Side chains at the interface of a minibinder and a nuclear transport factor 2 family protein

A lone tryptophan lay in a loop of the binding site, beside a helix of small, nonpolar and acidic residues. The target was a nuclear transport factor 2 family protein from Fodinicola feengrottensis, and a 66-residue minibinder faced it with helices 1 and 3.

Target sequence: MRGFEAFWSRPDATLVAPILTDDVVGHWAGTAEPVRGKVDYVGCIAALLEALPDVRLTVAESASSGDFSFVRWIMQATGRRGPFEISGIDRIHTVEGLVDENHVIVDTRPHSTTAPASPSPGRNNVELATPTHRWGAKLS

Starting binder: MNFIEIFIILMRMLRGGRSYDDVLRLLRRLAKKAMESAKNRDEYRRVESRTRILSRFLEFIEYLLD

Here is the predicted structure of the unmutated complex.
Amino acid sequence: MRGFEAFWSRPDATLVAPILTDDVVGHWAGTAEPVRGKVDYVGCIAALLEALPDVRLTVAESASSGDFSFVRWIMQATGRRGPFEISGIDRIHTVEGLVDENHVIVDTRPHSTTAPASPSPGRNNVELATPTHRWGAKLS
Amino acid sequence: MNFIEIFIILMRMLRGGRSYDDVLRLLRRLAKKAMESAKNRDEYRRVESRTRILSRFLEFIEYLLD
Repeated sequence: MRGFEAFWSRPDATLVAPILTDDVVGHWAGTAEPVRGKVDYVGCIAALLEALPDVRLTVAESASSGDFSFVRWIMQATGRRGPFEISGIDRIHTVEGLVDENHVIVDTRPHSTTAPASPSPGRNNVELATPTHRWGAKLS
Repeated sequence: MNFIEIFIILMRMLRGGRSYDDVLRLLRRLAKKAMESAKNRDEYRRVESRTRILSRFLEFIEYLLD
């Protein structure tokens, strides 16, 4: 995924549209409904870059299976409490070299220990009361 | 104002220190105006879908910023 790594080393939203099909579908973390179409997909990337202007993703591992590419990335950015790091996986499908579908899974465990930022303390405490290996517990 | 411009404005407000609740209220006002201006059912559905996407994306960005 040289294109993925190159783009995310110096992200620029104006470079996104040419690598997408017109009918691209994005399944992004935090969305209940997929983002459909090139315009909205680019808009989401532009919004991310606006909110996190120093964001970068580096490739930790990648693999391919047919027209699918799986990229585990590490995101580095700056939030209100300073620099942070979070990892995730993109499952990318291409048609003739253009991205027509991307499914994003984010590992929210290190950052989601701040899930108490949502004001619902009782329910979150139940999750903490399960003493088995947390890495086996499912995020949402 | 198009979808990308709305995204950018909302993100600037959030990064600039406006509260999540204030930004969400603005999103809801803009969505209401856009739905009231929709010329047909397809346009109305596009506004609805984009609003849901924007709302979830805003929630996710707030999570990352926090």

All structures and binding outcomes here were computed, and none was measured. Each mutant was made from the current lead, initially the starting binder. Substituted residues always belonged to the binder, and the residues they touched to the target.

Mutant 1 had glutamate in place of Met11, which had rested against the target's Ala47, Glu50 and Ala51. This binder was predicted to underperform the current lead by a wide margin. No reliable pose emerged, perhaps because a negative charge was poorly tolerated between those alanines and beside acidic Glu50.

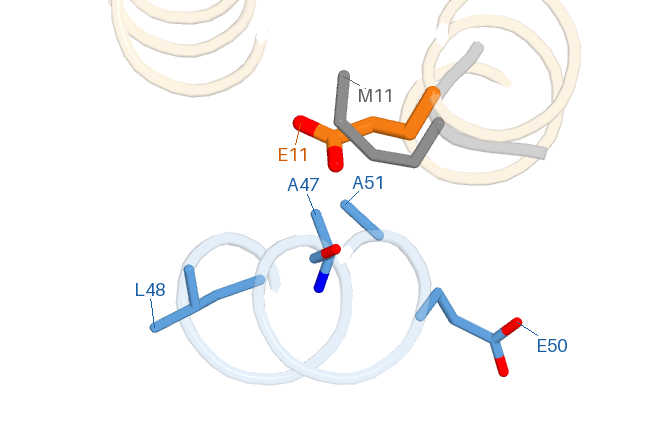
Glutamate (orange) in place of Met11 (gray), with target residues Ala47, Leu48, Glu50 and Ala51 (blue). Dashes in these pictures mark polar contacts in a single prediction; the text goes by what most predictions agree on, which may be fewer bonds.

Mutant 2 had tryptophan in place of Leu14, methionine in place of Phe57 and tyrosine in place of Glu62. Leu14 had grazed the target's Arg80, Glu62 had formed a salt bridge with it, and Phe57 had touched Trp28, Ala47 and Leu48. The prediction placed this mutant below the current lead. The binder shifted, with Trp14 reaching Ala51, Leu52 and Arg80, and Met57 meeting Trp28 and Cys44. Losing the Phe57 ring and the salt bridge may have outweighed these gains.

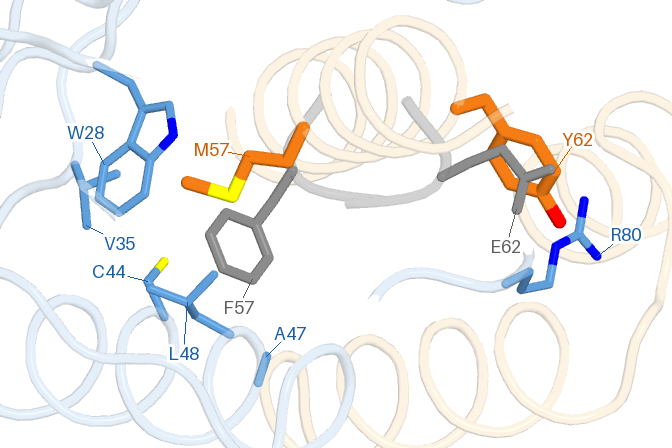
Methionine in place of Phe57 and tyrosine in place of Glu62, with target Trp28, Cys44 and Arg80.

Mutant 3 had leucine in place of Met11, glutamine in place of Arg12 and lysine in place of Leu65. Met11 had lain along the target helix, Arg12 had paired with Glu50, and Leu65 had leaned on Arg80. When modelled, the complex was greatly destabilized. The pose moved and the Arg12 salt bridge vanished, while Lys65 sat near Arg80, where like charges probably repelled.

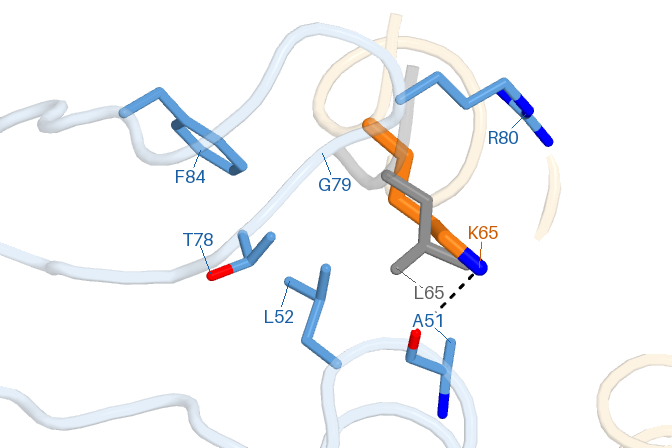
Lysine in place of Leu65, with target Leu52 and Arg80.

Mutant 4 had leucine in place of Phe3, aspartate in place of Glu62 and tyrosine in place of Leu65. Phe3 had touched the target's Asp40, and the others Arg80. With these introduced, the predicted complex was about as tight as before. Leu3 and Asp62 made no lasting contacts, but Tyr65 added packing and a hydrogen bond to the Ala51 backbone, possibly compensating.

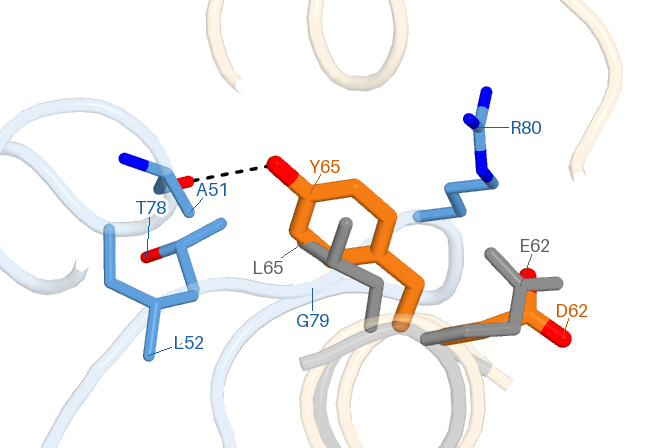
Tyrosine in place of Leu65 and aspartate in place of Glu62, with target Ala51, Leu52 and Arg80.

Mutant 5 had serine in place of Phe3 and histidine in place of Ile4, which had touched the target's Asp40 and Gly43, respectively. The predicted interface was worse than the current lead's. Ser3 held no stable contact, while His4 met Val39 and Gly43. This end of helix 1 may have preferred nonpolar side chains.

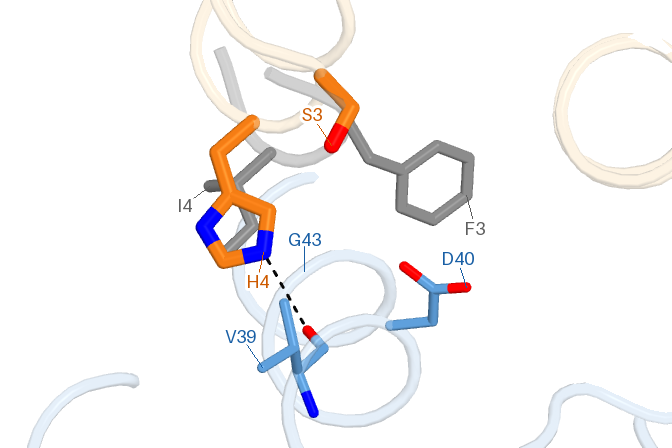
Serine in place of Phe3 and histidine in place of Ile4, with target Val39, Asp40 and Gly43.

Mutant 6 had phenylalanine in place of Leu64, which had nestled among the target's Leu52, Phe84 and Ile86. Predicted affinity went down. Phe64 touched Phe84, Ile86 and His111, but lost Leu52 and a backbone hydrogen bond to His111, suggesting that the rigid ring fitted this hydrophobic patch less well.

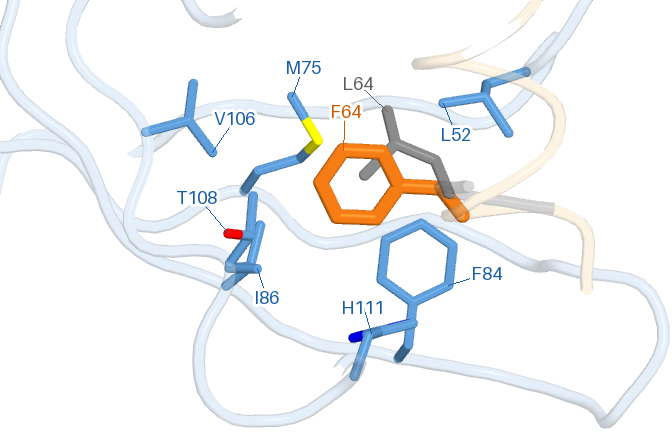
Phenylalanine in place of Leu64, with target Leu52, Phe84, Ile86 and His111.

Mutant 7 had leucine in place of Ile4 and asparagine in place of Leu65, previously against the target's Gly43 and Arg80, respectively. This binder was predicted to underperform the current lead. Both kept their neighbours, but Asn65 bonded to the Arg80 backbone through its side chain instead of its main chain, perhaps a poor exchange.

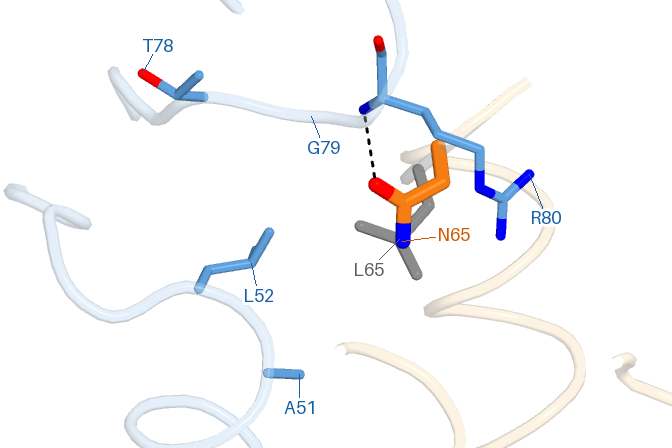
Asparagine in place of Leu65, with target Leu52 and Arg80.

Mutant 8 had asparagine in place of Arg50, glutamate in place of Phe57 and proline in place of Asp66. Arg50 had paired with the target's Asp40, Phe57 had covered the Trp28 patch, and Asp66 had brushed Arg80 and Arg81. The calculation put it far below the current lead. No dependable pose remained, plausibly because a salt bridge was removed and a charge faced nonpolar surface.

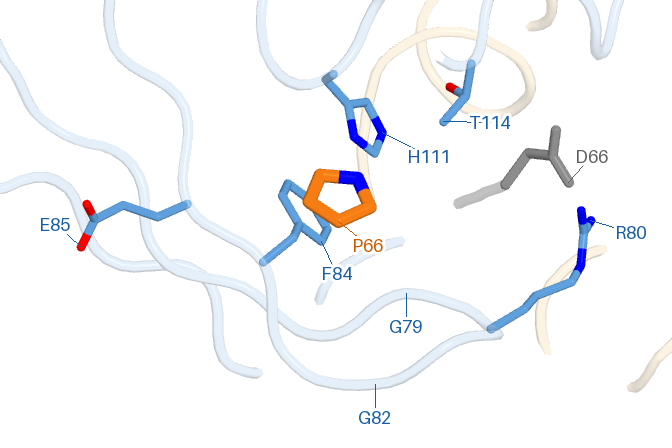
Proline in place of Asp66, laid onto the earlier pose, with target Arg80, Phe84 and His111.

Mutant 9 had tyrosine in place of Phe7, which had covered the target's Gly43, Cys44 and Ala47. The modelled complex was essentially unaffected. Tyr7 kept the same partners, so its added hydroxyl apparently neither helped nor hindered.

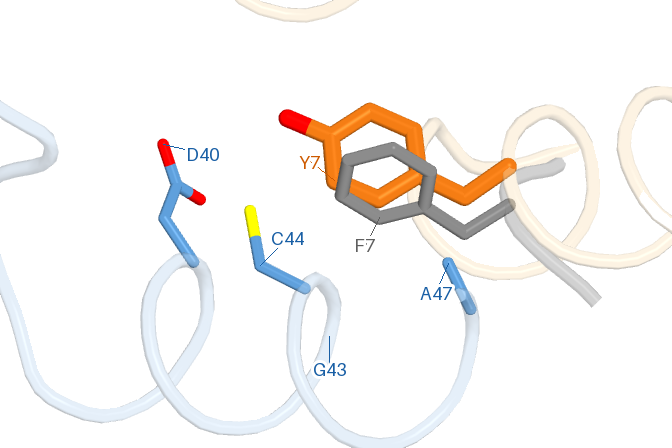
Tyrosine in place of Phe7, with target Gly43, Cys44 and Ala47.

Mutant 10 had methionine in place of Phe7, on that same patch, and glutamine in place of Arg15, which had engaged the target's Glu50, Ala51 and Pro53. With both introduced, predicted binding was little different. Met7 preserved the packing, while Gln15 retained only Pro53. Neither the ring nor this salt bridge to Glu50 seemed essential.

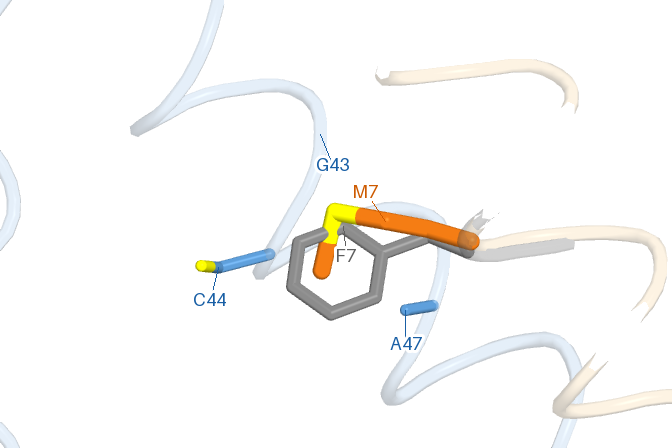
Methionine in place of Phe7, with target Gly43, Cys44 and Ala47.

Mutant 11 had lysine in place of Ile8, leucine in place of Arg15 and methionine in place of Arg56. Ile8 had touched the target's Ala46 and Glu50, Arg15 had bonded to Glu50, and Arg56 had rested on Thr31. The computed interface was far worse than the current lead's. Without a trustworthy pose, contacts could not identify the cause.

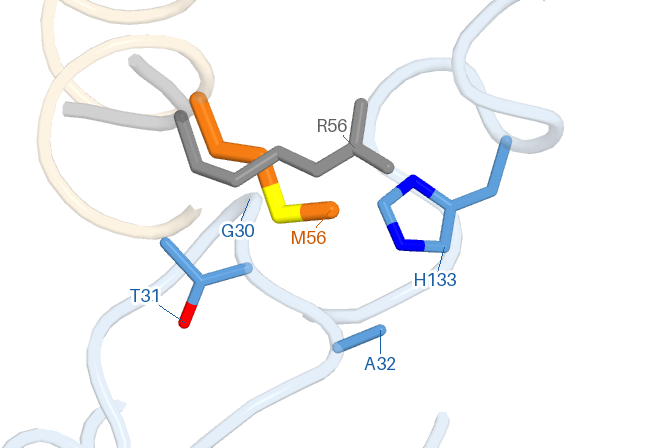
Methionine in place of Arg56, with target Gly30, Thr31 and Ala32.

Mutant 12 had isoleucine in place of Phe3, which had lain against the target's Asp40. Predicted affinity went up, and this became the current lead. Ile3 itself found no steady partner, while the binder's Ile4 gained Asp40, its Ile8 gained Ala47, and its Phe7 and Phe57 lost some packing. These mixed changes did not explain the improvement.

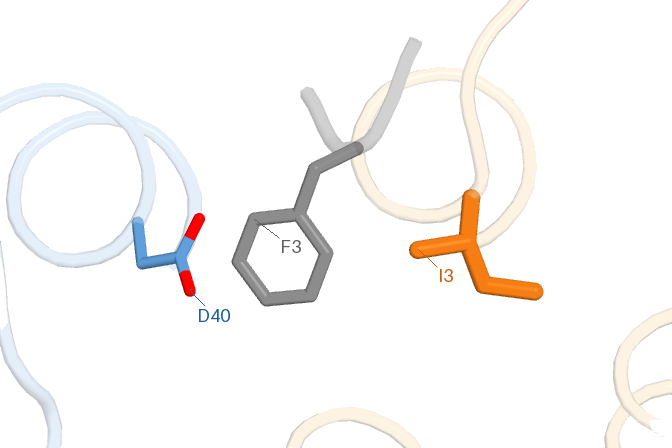
Isoleucine in place of Phe3, with target Asp40.

Mutant 13 had glycine in place of Met11 and tryptophan in place of Phe57. Met11 had touched the target's Ala47, Glu50 and Ala51, and Phe57 by then Trp28 and Cys44. This binder was predicted to outperform the current lead, and both substitutions were kept. Gly11 made little contact, but Trp57 added Leu48 and a hydrogen bond to the Cys44 backbone. Tryptophan offered a donor that phenylalanine lacked, and glycine may have made room, though neither was tested alone.

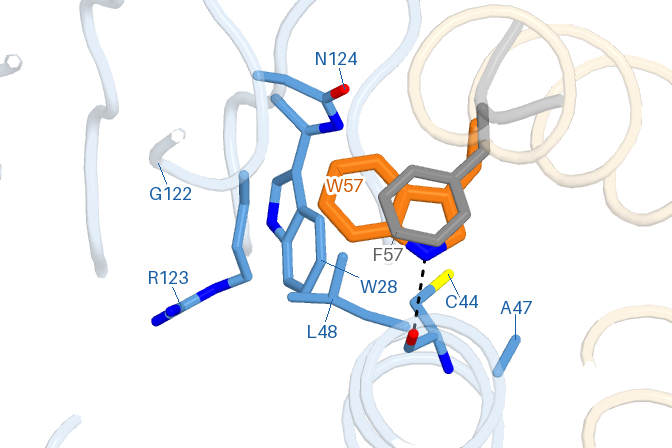
Tryptophan in place of Phe57, with target Trp28, Cys44 and Leu48.

Mutant 14 had valine in place of Ile8, which had touched the target's Ala46 and Glu50, and serine in place of Glu59, which had touched Trp135. The prediction placed it roughly level with the current lead. Val8 kept only Glu50 and Ser59 merely skimmed Lys138, so the lost contacts were probably minor.

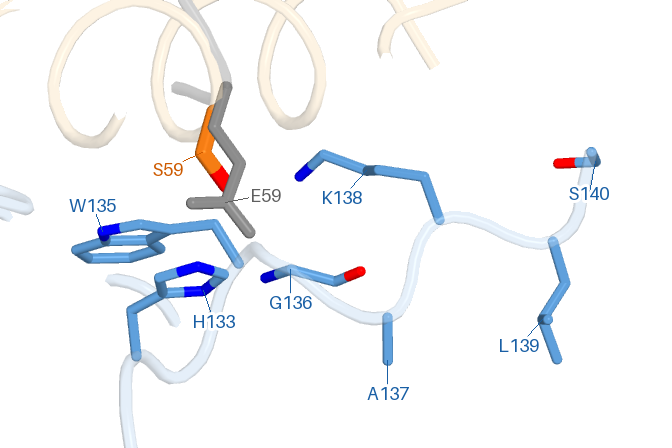
Serine in place of Glu59, with target Trp135 and Lys138.

Mutant 15 had alanine in place of Arg50, the salt-bridge partner of the target's Asp40. When modelled, the complex was strongly destabilized. Ala50 scarcely reached Asp40, and because this substitution came alone, the lost charge pair and its packing were the likely cause.

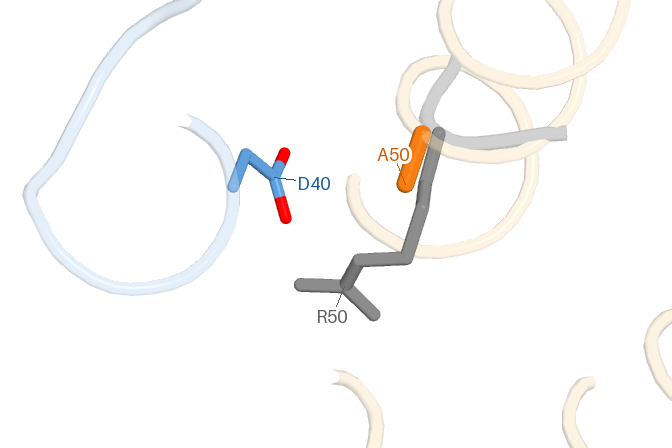
Alanine in place of Arg50, with target Asp40.

Mutant 16 had lysine in place of Phe7, methionine in place of Leu64 and serine in place of Leu65. Phe7 had covered the target's Asp40, Gly43 and Cys44, and both leucines had adjoined Leu52. With these introduced, the predicted complex was far weaker. No convincing pose was found, possibly because nonpolar packing suffered on both binder helices.

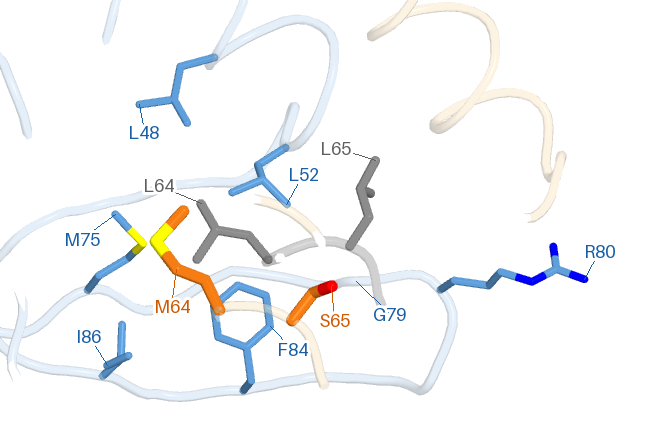
Methionine in place of Leu64 and serine in place of Leu65, with target Leu52, Arg80 and Phe84.

Mutant 17 had leucine in place of Ile61 and asparagine in place of both Tyr63 and Asp66. Ile61 had touched the target's Ala47 and Leu48, Tyr63 had touched Thr108 and Trp135, and Asp66 had grazed Arg80 and Arg81. The predicted interface was better than the current lead's, and all three were kept. Leu61 added Ala51, Asn63 hardly made contact, and Asn66 formed hydrogen bonds with Arg80 and Arg81. The new packing and bonds may have helped, but their effects were not separated.

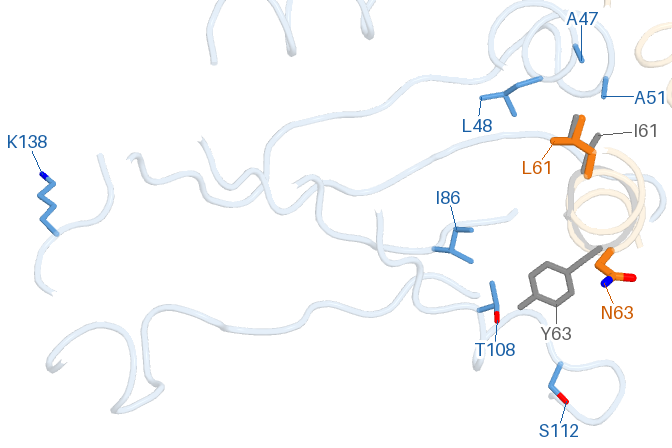
Leucine in place of Ile61 and asparagine in place of Tyr63, with target Ala47, Leu48, Ala51 and Thr108.

Mutant 18 had alanine in place of Arg50, which in the current lead still paired with the target's Asp40. Predicted affinity fell. Ala50 again made only glancing contact with Asp40, suggesting that the salt bridge mattered in this background too.

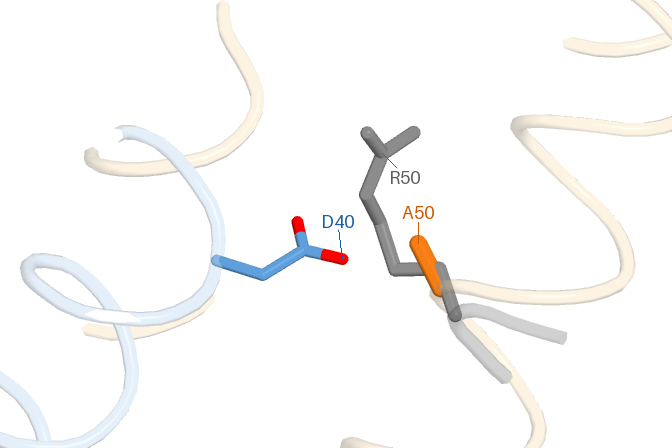
Alanine in place of Arg50, with target Asp40.

The best design was mutant 17, predicted to bind far better than the start. It carried Ile3, Gly11, Trp57, Leu61, Asn63 and Asn66.

Final binder: MNIIEIFIILGRMLRGGRSYDDVLRLLRRLAKKAMESAKNRDEYRRVESRTRILSRWLEFLENLLN

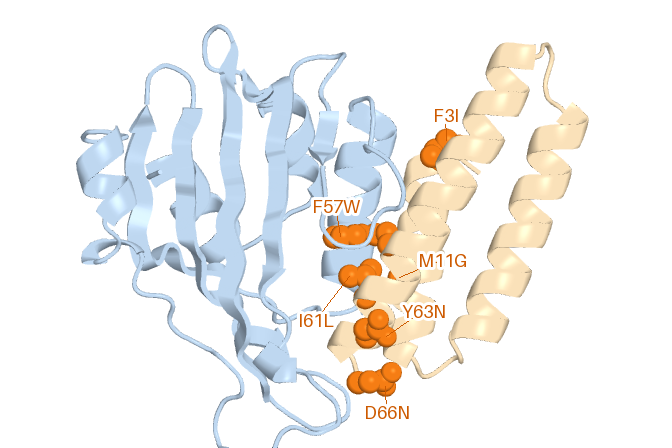
The final complex, with the target pale blue, the binder pale orange and side chains differing from the start as orange spheres.

Overall, the predictions favored a nonpolar core with polar partners around its rim. On binder helix 3, that meant tryptophan at 57 against the target's Trp28 and Cys44, leucine at 61 against its helix, and leucine over phenylalanine at 64 near its Leu52. Trp57 was supported only together with Gly11, and Leu61 only with Asn63 and the hydrogen-bonding Asn66. The clearest single preference was arginine at 50, opposite the target's Asp40. On binder helix 1, isoleucine was favored at 3, while 7 accepted phenylalanine, tyrosine or methionine. Glutamate at 11 was a change to avoid. So, on the less certain evidence of combined substitutions, were charges at 7, 8 or 57, polar residues at 3 and 4, and lysine or small polar residues at 65.